Student: The target is a DHHA1 domain-containing protein from a Flavobacteriales bacterium: MNYGLSVKGVRLAAFFMERPDRVKISMRSKGLLPVDRFLSAHFDGGGHANAAGGQSTAPLPEVVARFMELLPSFIAAHPE

The starting binder is an antibody Fv: VH: EVQLQQSGTVLARPGTSVKMSCKASGYTSTDYIVHWVKQRPGQGLEWIGSIVPVFSIANYKQKFKGKAKLTAVTSASTAYMEVNSLTNEDSAVYYCTRLDIPPPLEYWGQGTLVTVSA VL: DIQMTQTTSSLSASLGDRVTIGCRASQDIKDLLNWYQQKPDGAVRLLIYYASNLHSGVPSRFSGSGSGTHFSLTISNLEQEDIGTYFCHQFKSYPLTFGSGTKLEIK

Folding the sequences together gives this model.
Amino acid sequence: MNYGLSVKGVRLAAFFMERPDRVKISMRSKGLLPVDRFLSAHFDGGGHANAAGGQSTAPLPEVVARFMELLPSFIAAHPE
Amino acid sequence: EVQLQQSGTVLARPGTSVKMSCKASGYTSTDYIVHWVKQRPGQGLEWIGSIVPVFSIANYKQKFKGKAKLTAVTSASTAYMEVNSLTNEDSAVYYCTRLDIPPPLEYWGQGTLVTVSA
Amino acid sequence: DIQMTQTTSSLSASLGDRVTIGCRASQDIKDLLNWYQQKPDGAVRLLIYYASNLHSGVPSRFSGSGSGTHFSLTISNLEQEDIGTYFCHQFKSYPLTFGSGTKLEIK
């Protein structure tokens, strides 16, 4: 099961890819939003500021909800 | 400016169900999460669950699995919660809260009072 | 589950006072903590997000501090409109949980 998200106004895309033992997350952004810091903080991830990966062993529905819940506060704390 | 309008007070009999609504007006995003929160008279706030409408993904606190059902209609910017098999323990004010990805946009509805009595 | 503890259930203070409300998490939640105000009529609003960030439209006399397991909300120069109940809330992990609340009264 895969989900894709493209967020208007923030120039951000995220992809959630279900694997047998985890959920993989890929994020891309434009501008100054450091998606690598978001993924390293919350989803055992890393990469570059505008292109990063993460993962979680939680079920896919929880991973997606947690992502949607954590991201707004992160964006607010990292204004462009 | 986004505002959340919740449906009106419900007087219900034990054993019945109630379905309440939470509608956003004004500017709205399609990328958001809605939480539902219960508050019994004179008590604190208790999280019920969440729904991500764009994906129709719901998560529940364990005690509310099978008790509450969360749904949403994204095109109408409306989330719903149905609580079944009502008892006196379900008498409470129920809040919806919405967190949109373009922050800082967290909004709370005014609450829906549900009173369950014989 | 992460339990949030507010040991002070009610607090009475005078206009102009500086008030501090505490909150303790049962395990490390980093800075993933919000503070909410519930007015006497039941209306709820976000005050502080990520432990210390002031939400848009909230007066600067409100401030938050702490990380890990110990957090506080401070209201400087208390005003009549600050009457209400204050809740801390963790969003580190599901199930999301709130503190039991601290009711603030003005004398």

How does it sit?

Tutor: All structures and binding effects here are computed predictions, not measurements. Numbering is sequential along each chain; binder residues are labelled heavy or light, and the rest are the target's.

Heavy I33, V52, F55, I57 and I101 cover a largely hydrophobic surface including target Y3, L5, V7, V64 and M68. Light Y50 hydrogen-bonds to H42, and light Y94 to E69. This design is our first incumbent, the best so far, on which each step builds.

Student: Do heavy N to H at position 59, heavy I to M at 101 and light Y to W at 50 tighten or loosen the complex?

Tutor: They loosen the modelled complex. Heavy H59 loses the hydrogen bond to P61's backbone, heavy M101 additionally reaches I75, and light W50 bonds to S73 instead of H42. No single mutation can be blamed.

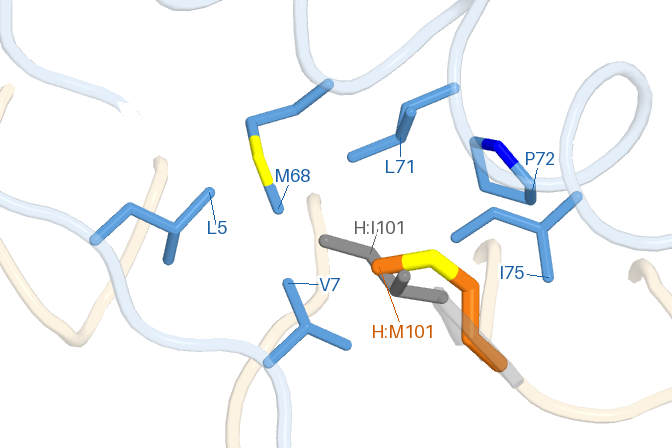
Heavy I to M at 101, old side chain gray and new orange, with target V7, M68 and I75 in blue. Each close-up shows one of several predicted models, with close polar atoms joined by dashes; the text follows the consensus of the predictions, so the two can differ.

Student: What consequence do heavy D to E at position 31 and heavy Y to R at 32 have?

Tutor: Predicted binding becomes much weaker. Heavy D31 rests against L5, while heavy Y32 grazes M68. The variant has no reliable placement; perhaps long charged side chains suit these greasy neighbours poorly.

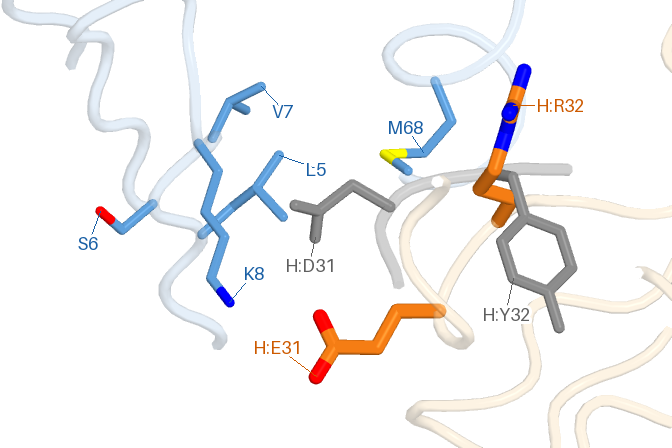
Heavy D to E at 31 and Y to R at 32, overlaid on the incumbent's pose near target L5 and M68.

Student: Summarise the effect of heavy N to G at position 59 with light Y to E at 94.

Tutor: Greatly reduced binding is predicted. The original residues hydrogen-bond to P61 and E69, respectively. No dependable pose emerges, but the new glutamate might be repelled by E62 and E69.

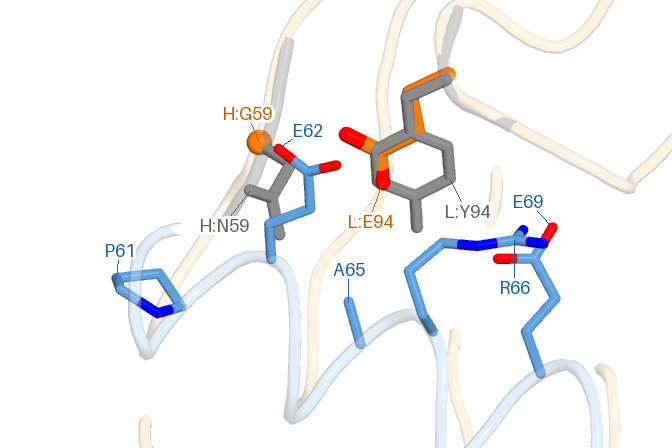
Light Y to E at 94 and heavy N to G at 59, overlaid on the incumbent's pose near target P61, E62 and E69.

Student: Tell me whether heavy V to T at position 52 affects binding.

Tutor: It seems to: predicted binding weakens sharply. Valine lies against A65 and M68. The variant's pose is uncertain, but threonine is similar in size, so burying its hydroxyl is the likely cost.

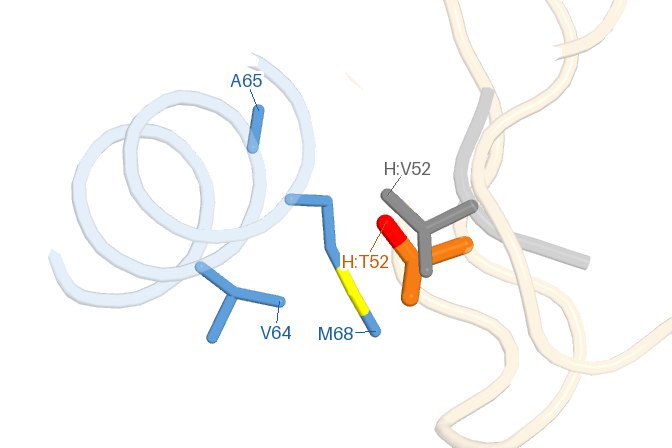
Heavy V to T at 52, beside target V64, A65 and M68.

Student: After heavy I to N at position 33, heavy N to R at 59 and light F to Y at 91, how well does it bind?

Tutor: Probably far less well. In the incumbent, heavy I33 covers A65, M68 and E69, heavy N59 bonds to P61, and light F91 meets R66 and L70. Added polarity may spoil that packing, though the variant cannot be placed reliably.

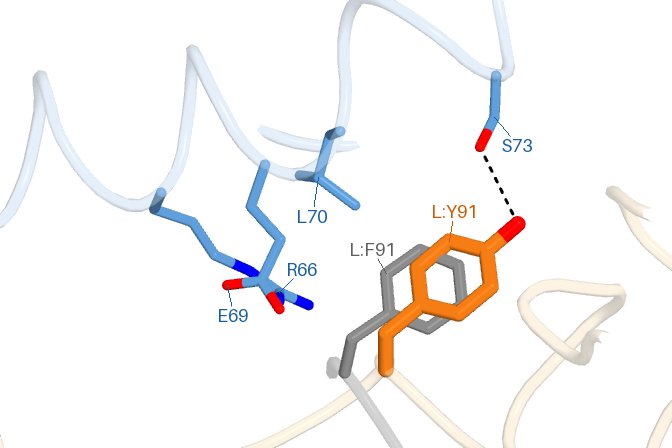
Light F to Y at 91, beside target R66 and L70.

Student: Is heavy I to D at position 57 likely to hurt?

Tutor: Yes, it likely hurts badly. Isoleucine nestles against Y3, P61 and V64. No trustworthy pose remains, plausibly because aspartate brings a charge into a hydrophobic patch.

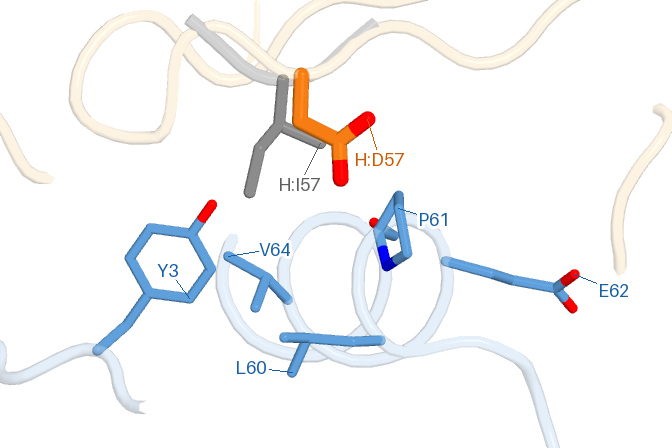
Heavy I to D at 57, overlaid on the incumbent's pose near target Y3, P61 and V64.

Student: Does light Y to H at position 50 tighten or loosen the complex?

Tutor: It loosens the modelled complex greatly. Tyrosine bonds to H42 and lies along S73 and A77. The shorter histidine may not span them, although its placement is unresolved.

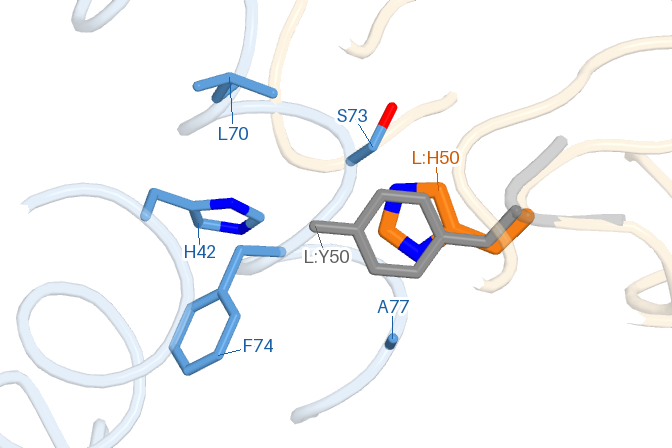
Light Y to H at 50, overlaid on the incumbent's pose near target H42, S73 and A77.

Student: What follows from heavy F to L at position 55, heavy P to A at 102 and heavy E to G at 106?

Tutor: Computed binding becomes weaker. Heavy F55 covers Y3, L5 and V64, whereas leucine only brushes Y3 and V64. Heavy A102 gains P72 and S73, and heavy 106 has no consistent contact either way. Losing the ring may matter, but this step doesn't isolate it.

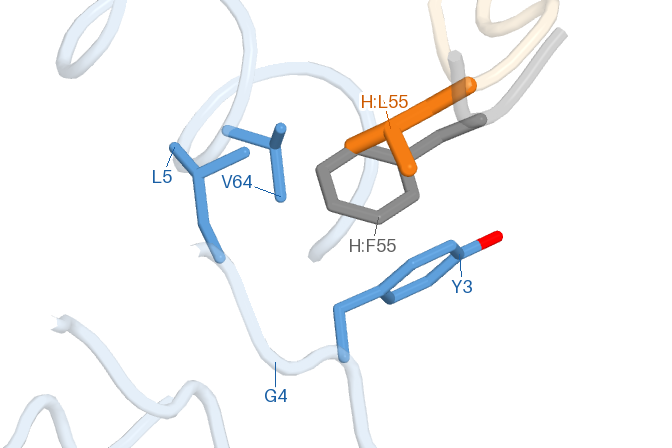
Heavy F to L at 55, beside target Y3, L5 and V64.

Student: Summarise the effect of heavy V to M at position 52.

Tutor: Sharply reduced binding is expected. Valine's fit against A65 and M68 gives way to an uncertain pose. Since threonine also fares badly, this site seems to need something both compact and nonpolar.

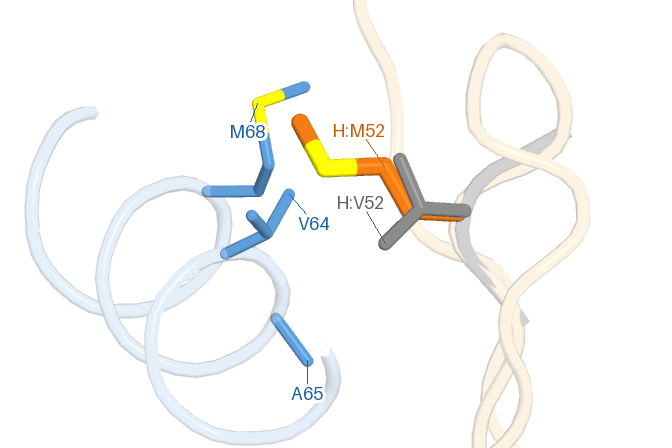
Heavy V to M at 52, overlaid on the incumbent's pose near target A65 and M68.

Student: Do heavy I to T at position 33, light S to D at 93 and light Y to V at 94 affect binding?

Tutor: They seem to: predicted binding weakens greatly. Light S93 only skims R66, but heavy I33 and light Y94 both press on the helix around A65. Smaller replacements may leave gaps, though there is no reliable pose to check.

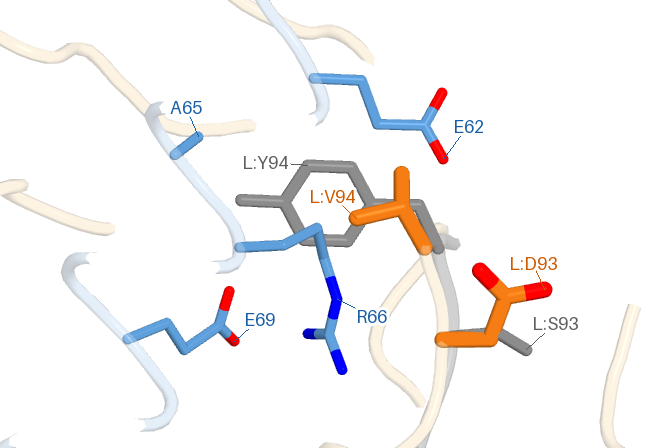
Light Y to V at 94 and S to D at 93, overlaid on the incumbent's pose near target A65 and R66.

Student: After heavy N to G at position 59 alone, how well does it bind?

Tutor: Probably far less well, so the starting design remains the incumbent. Glycine loses the backbone hydrogen bond and hardly reaches P61, while light Y50 loses its bond to H42. Missing bulk or added flexibility could be responsible.

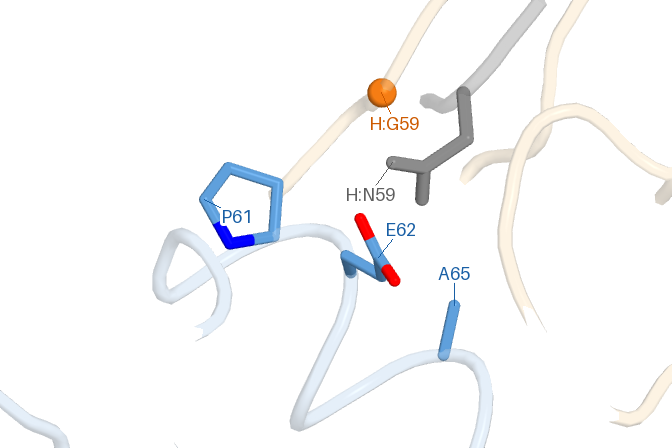
Heavy N to G at 59, beside target P61 and E62.

Student: Does light Y to F at position 94 tighten or loosen the complex?

Tutor: It tightens the modelled complex, giving a new incumbent. The ring still covers E62, A65 and R66. The hydroxyl's bond to E69 goes, and heavy H35 forms one instead, suggesting the ring is what counts. Heavy N59 loses its bond to P61, so that bond seems dispensable.

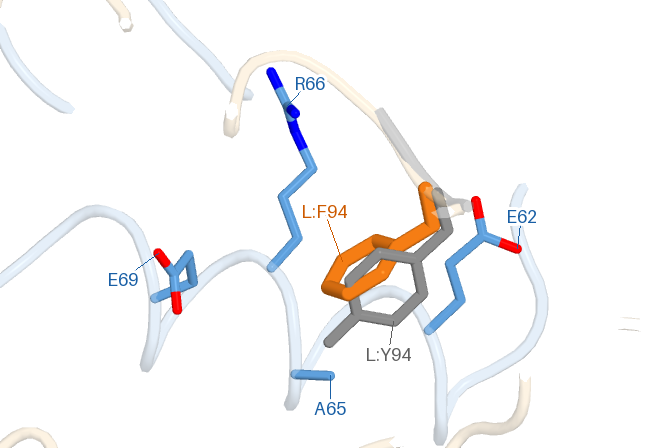
Light Y to F at 94, beside target E62, A65, R66 and E69.

Student: What consequence do heavy V to K at position 54 and heavy P to E at 102 have?

Tutor: Predicted binding becomes stronger, and both mutations are kept. Heavy K54 reaches L5, where valine has no consistent contact. Heavy E102 meets V7 and G9 rather than proline's V7 and V10, and heavy N59 regains its bond. Either mutation could be responsible.

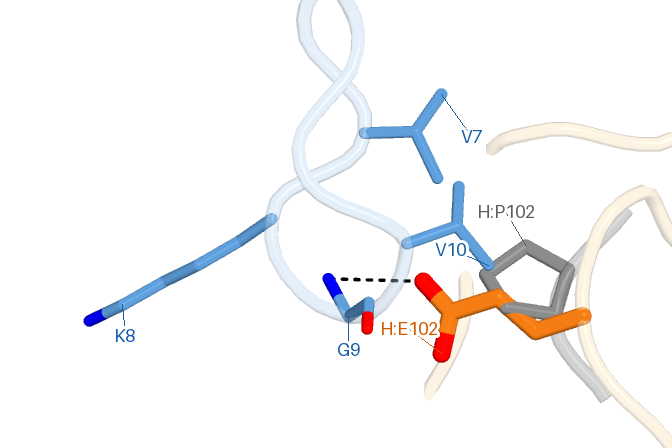
Heavy P to E at 102, beside target V7, G9 and V10.

Student: Summarise the effect of heavy N to K at position 59 with light F to R at 94.

Tutor: Much reduced binding is predicted. Both new residues form salt bridges with E62, and light R94 also with E69. However, the P61 bond, the ring's packing and heavy H35's bond to E69 disappear. Charge pairing apparently doesn't compensate.

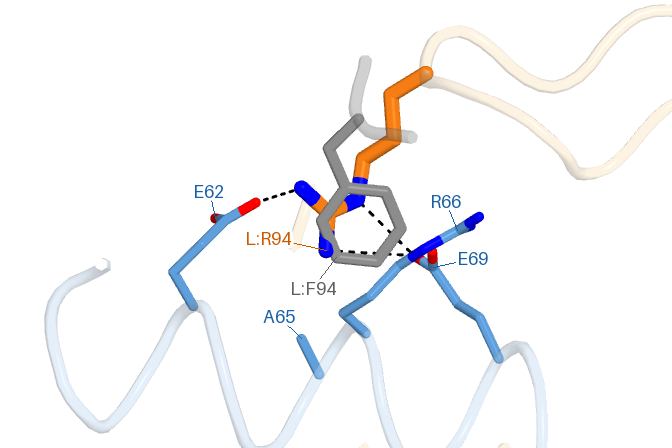
Light F to R at 94, beside target E62 and E69.

Student: Do heavy D to N at position 31, light K to S at 30 and light L to R at 96 affect binding?

Tutor: They seem to: predicted binding improves, and all three join the incumbent. Heavy 31 trades contact with V7 for L5 and a hydrogen bond to S6's backbone. Light S30 gives up lysine's bond to A41. Light R96 forms a salt bridge with E69, which leucine scarcely reaches, so it may add charge pairing at little cost in packing. The credit can't be divided, though.

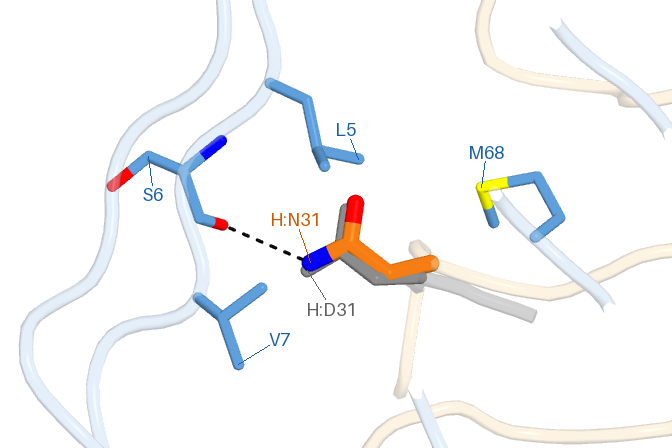
Heavy D to N at 31, beside target L5, S6 and V7.

Student: Is heavy L to V at position 99 likely to hurt?

Tutor: Yes, it likely hurts, so the incumbent stays. Leucine spans E69 and P72; valine keeps only P72, and heavy H35 loses its bond to E69. Valine is probably too short.

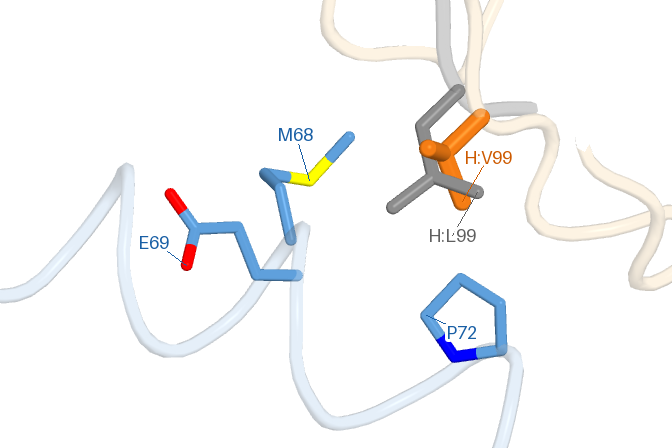
Heavy L to V at 99, beside target E69 and P72.

Student: Which design is best overall?

Tutor: The one carrying heavy N31, K54 and E102 with light S30, F94 and R96. Its interface is confidently modelled, and it is predicted to bind far better than the start: VH: EVQLQQSGTVLARPGTSVKMSCKASGYTSTNYIVHWVKQRPGQGLEWIGSIVPKFSIANYKQKFKGKAKLTAVTSASTAYMEVNSLTNEDSAVYYCTRLDIEPPLEYWGQGTLVTVSA VL: DIQMTQTTSSLSASLGDRVTIGCRASQDISDLLNWYQQKPDGAVRLLIYYASNLHSGVPSRFSGSGSGTHFSLTISNLEQEDIGTYFCHQFKSFPRTFGSGTKLEIK

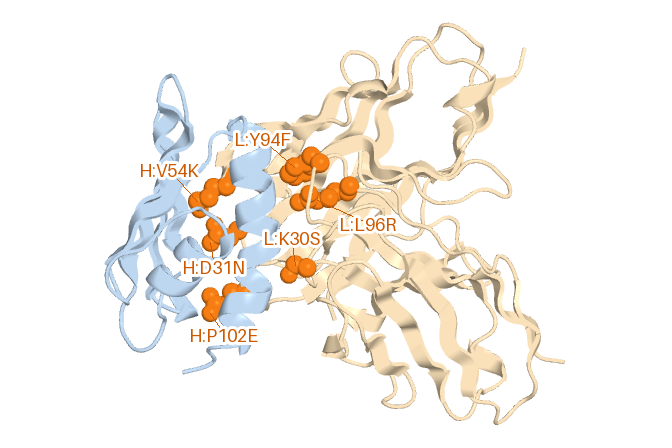
The final complex, target pale blue and binder pale orange, with side chains changed from the start as orange spheres.

Student: What does this target want from a binder?

Tutor: The predictions favor hydrophobic cover over Y3, L5, V64, M68 and P72: compact heavy V52, aromatic heavy F55, and aliphatic heavy I33, I57, L99 and I101. Alongside, they favor asparagine at heavy 59, tyrosine at light 50 and phenylalanine at light 94.

Polar partners complete the interface. Heavy H35 and light R96 engage E69, while heavy N31 and E102 bond to the target backbone at S6, G9 and V10, though none is tested alone.

The predictions argue against polar groups at heavy 52 or 57, a longer side chain at heavy 52, shorter ones at heavy 59, heavy 99 or light 50, and trading established packing for salt bridges.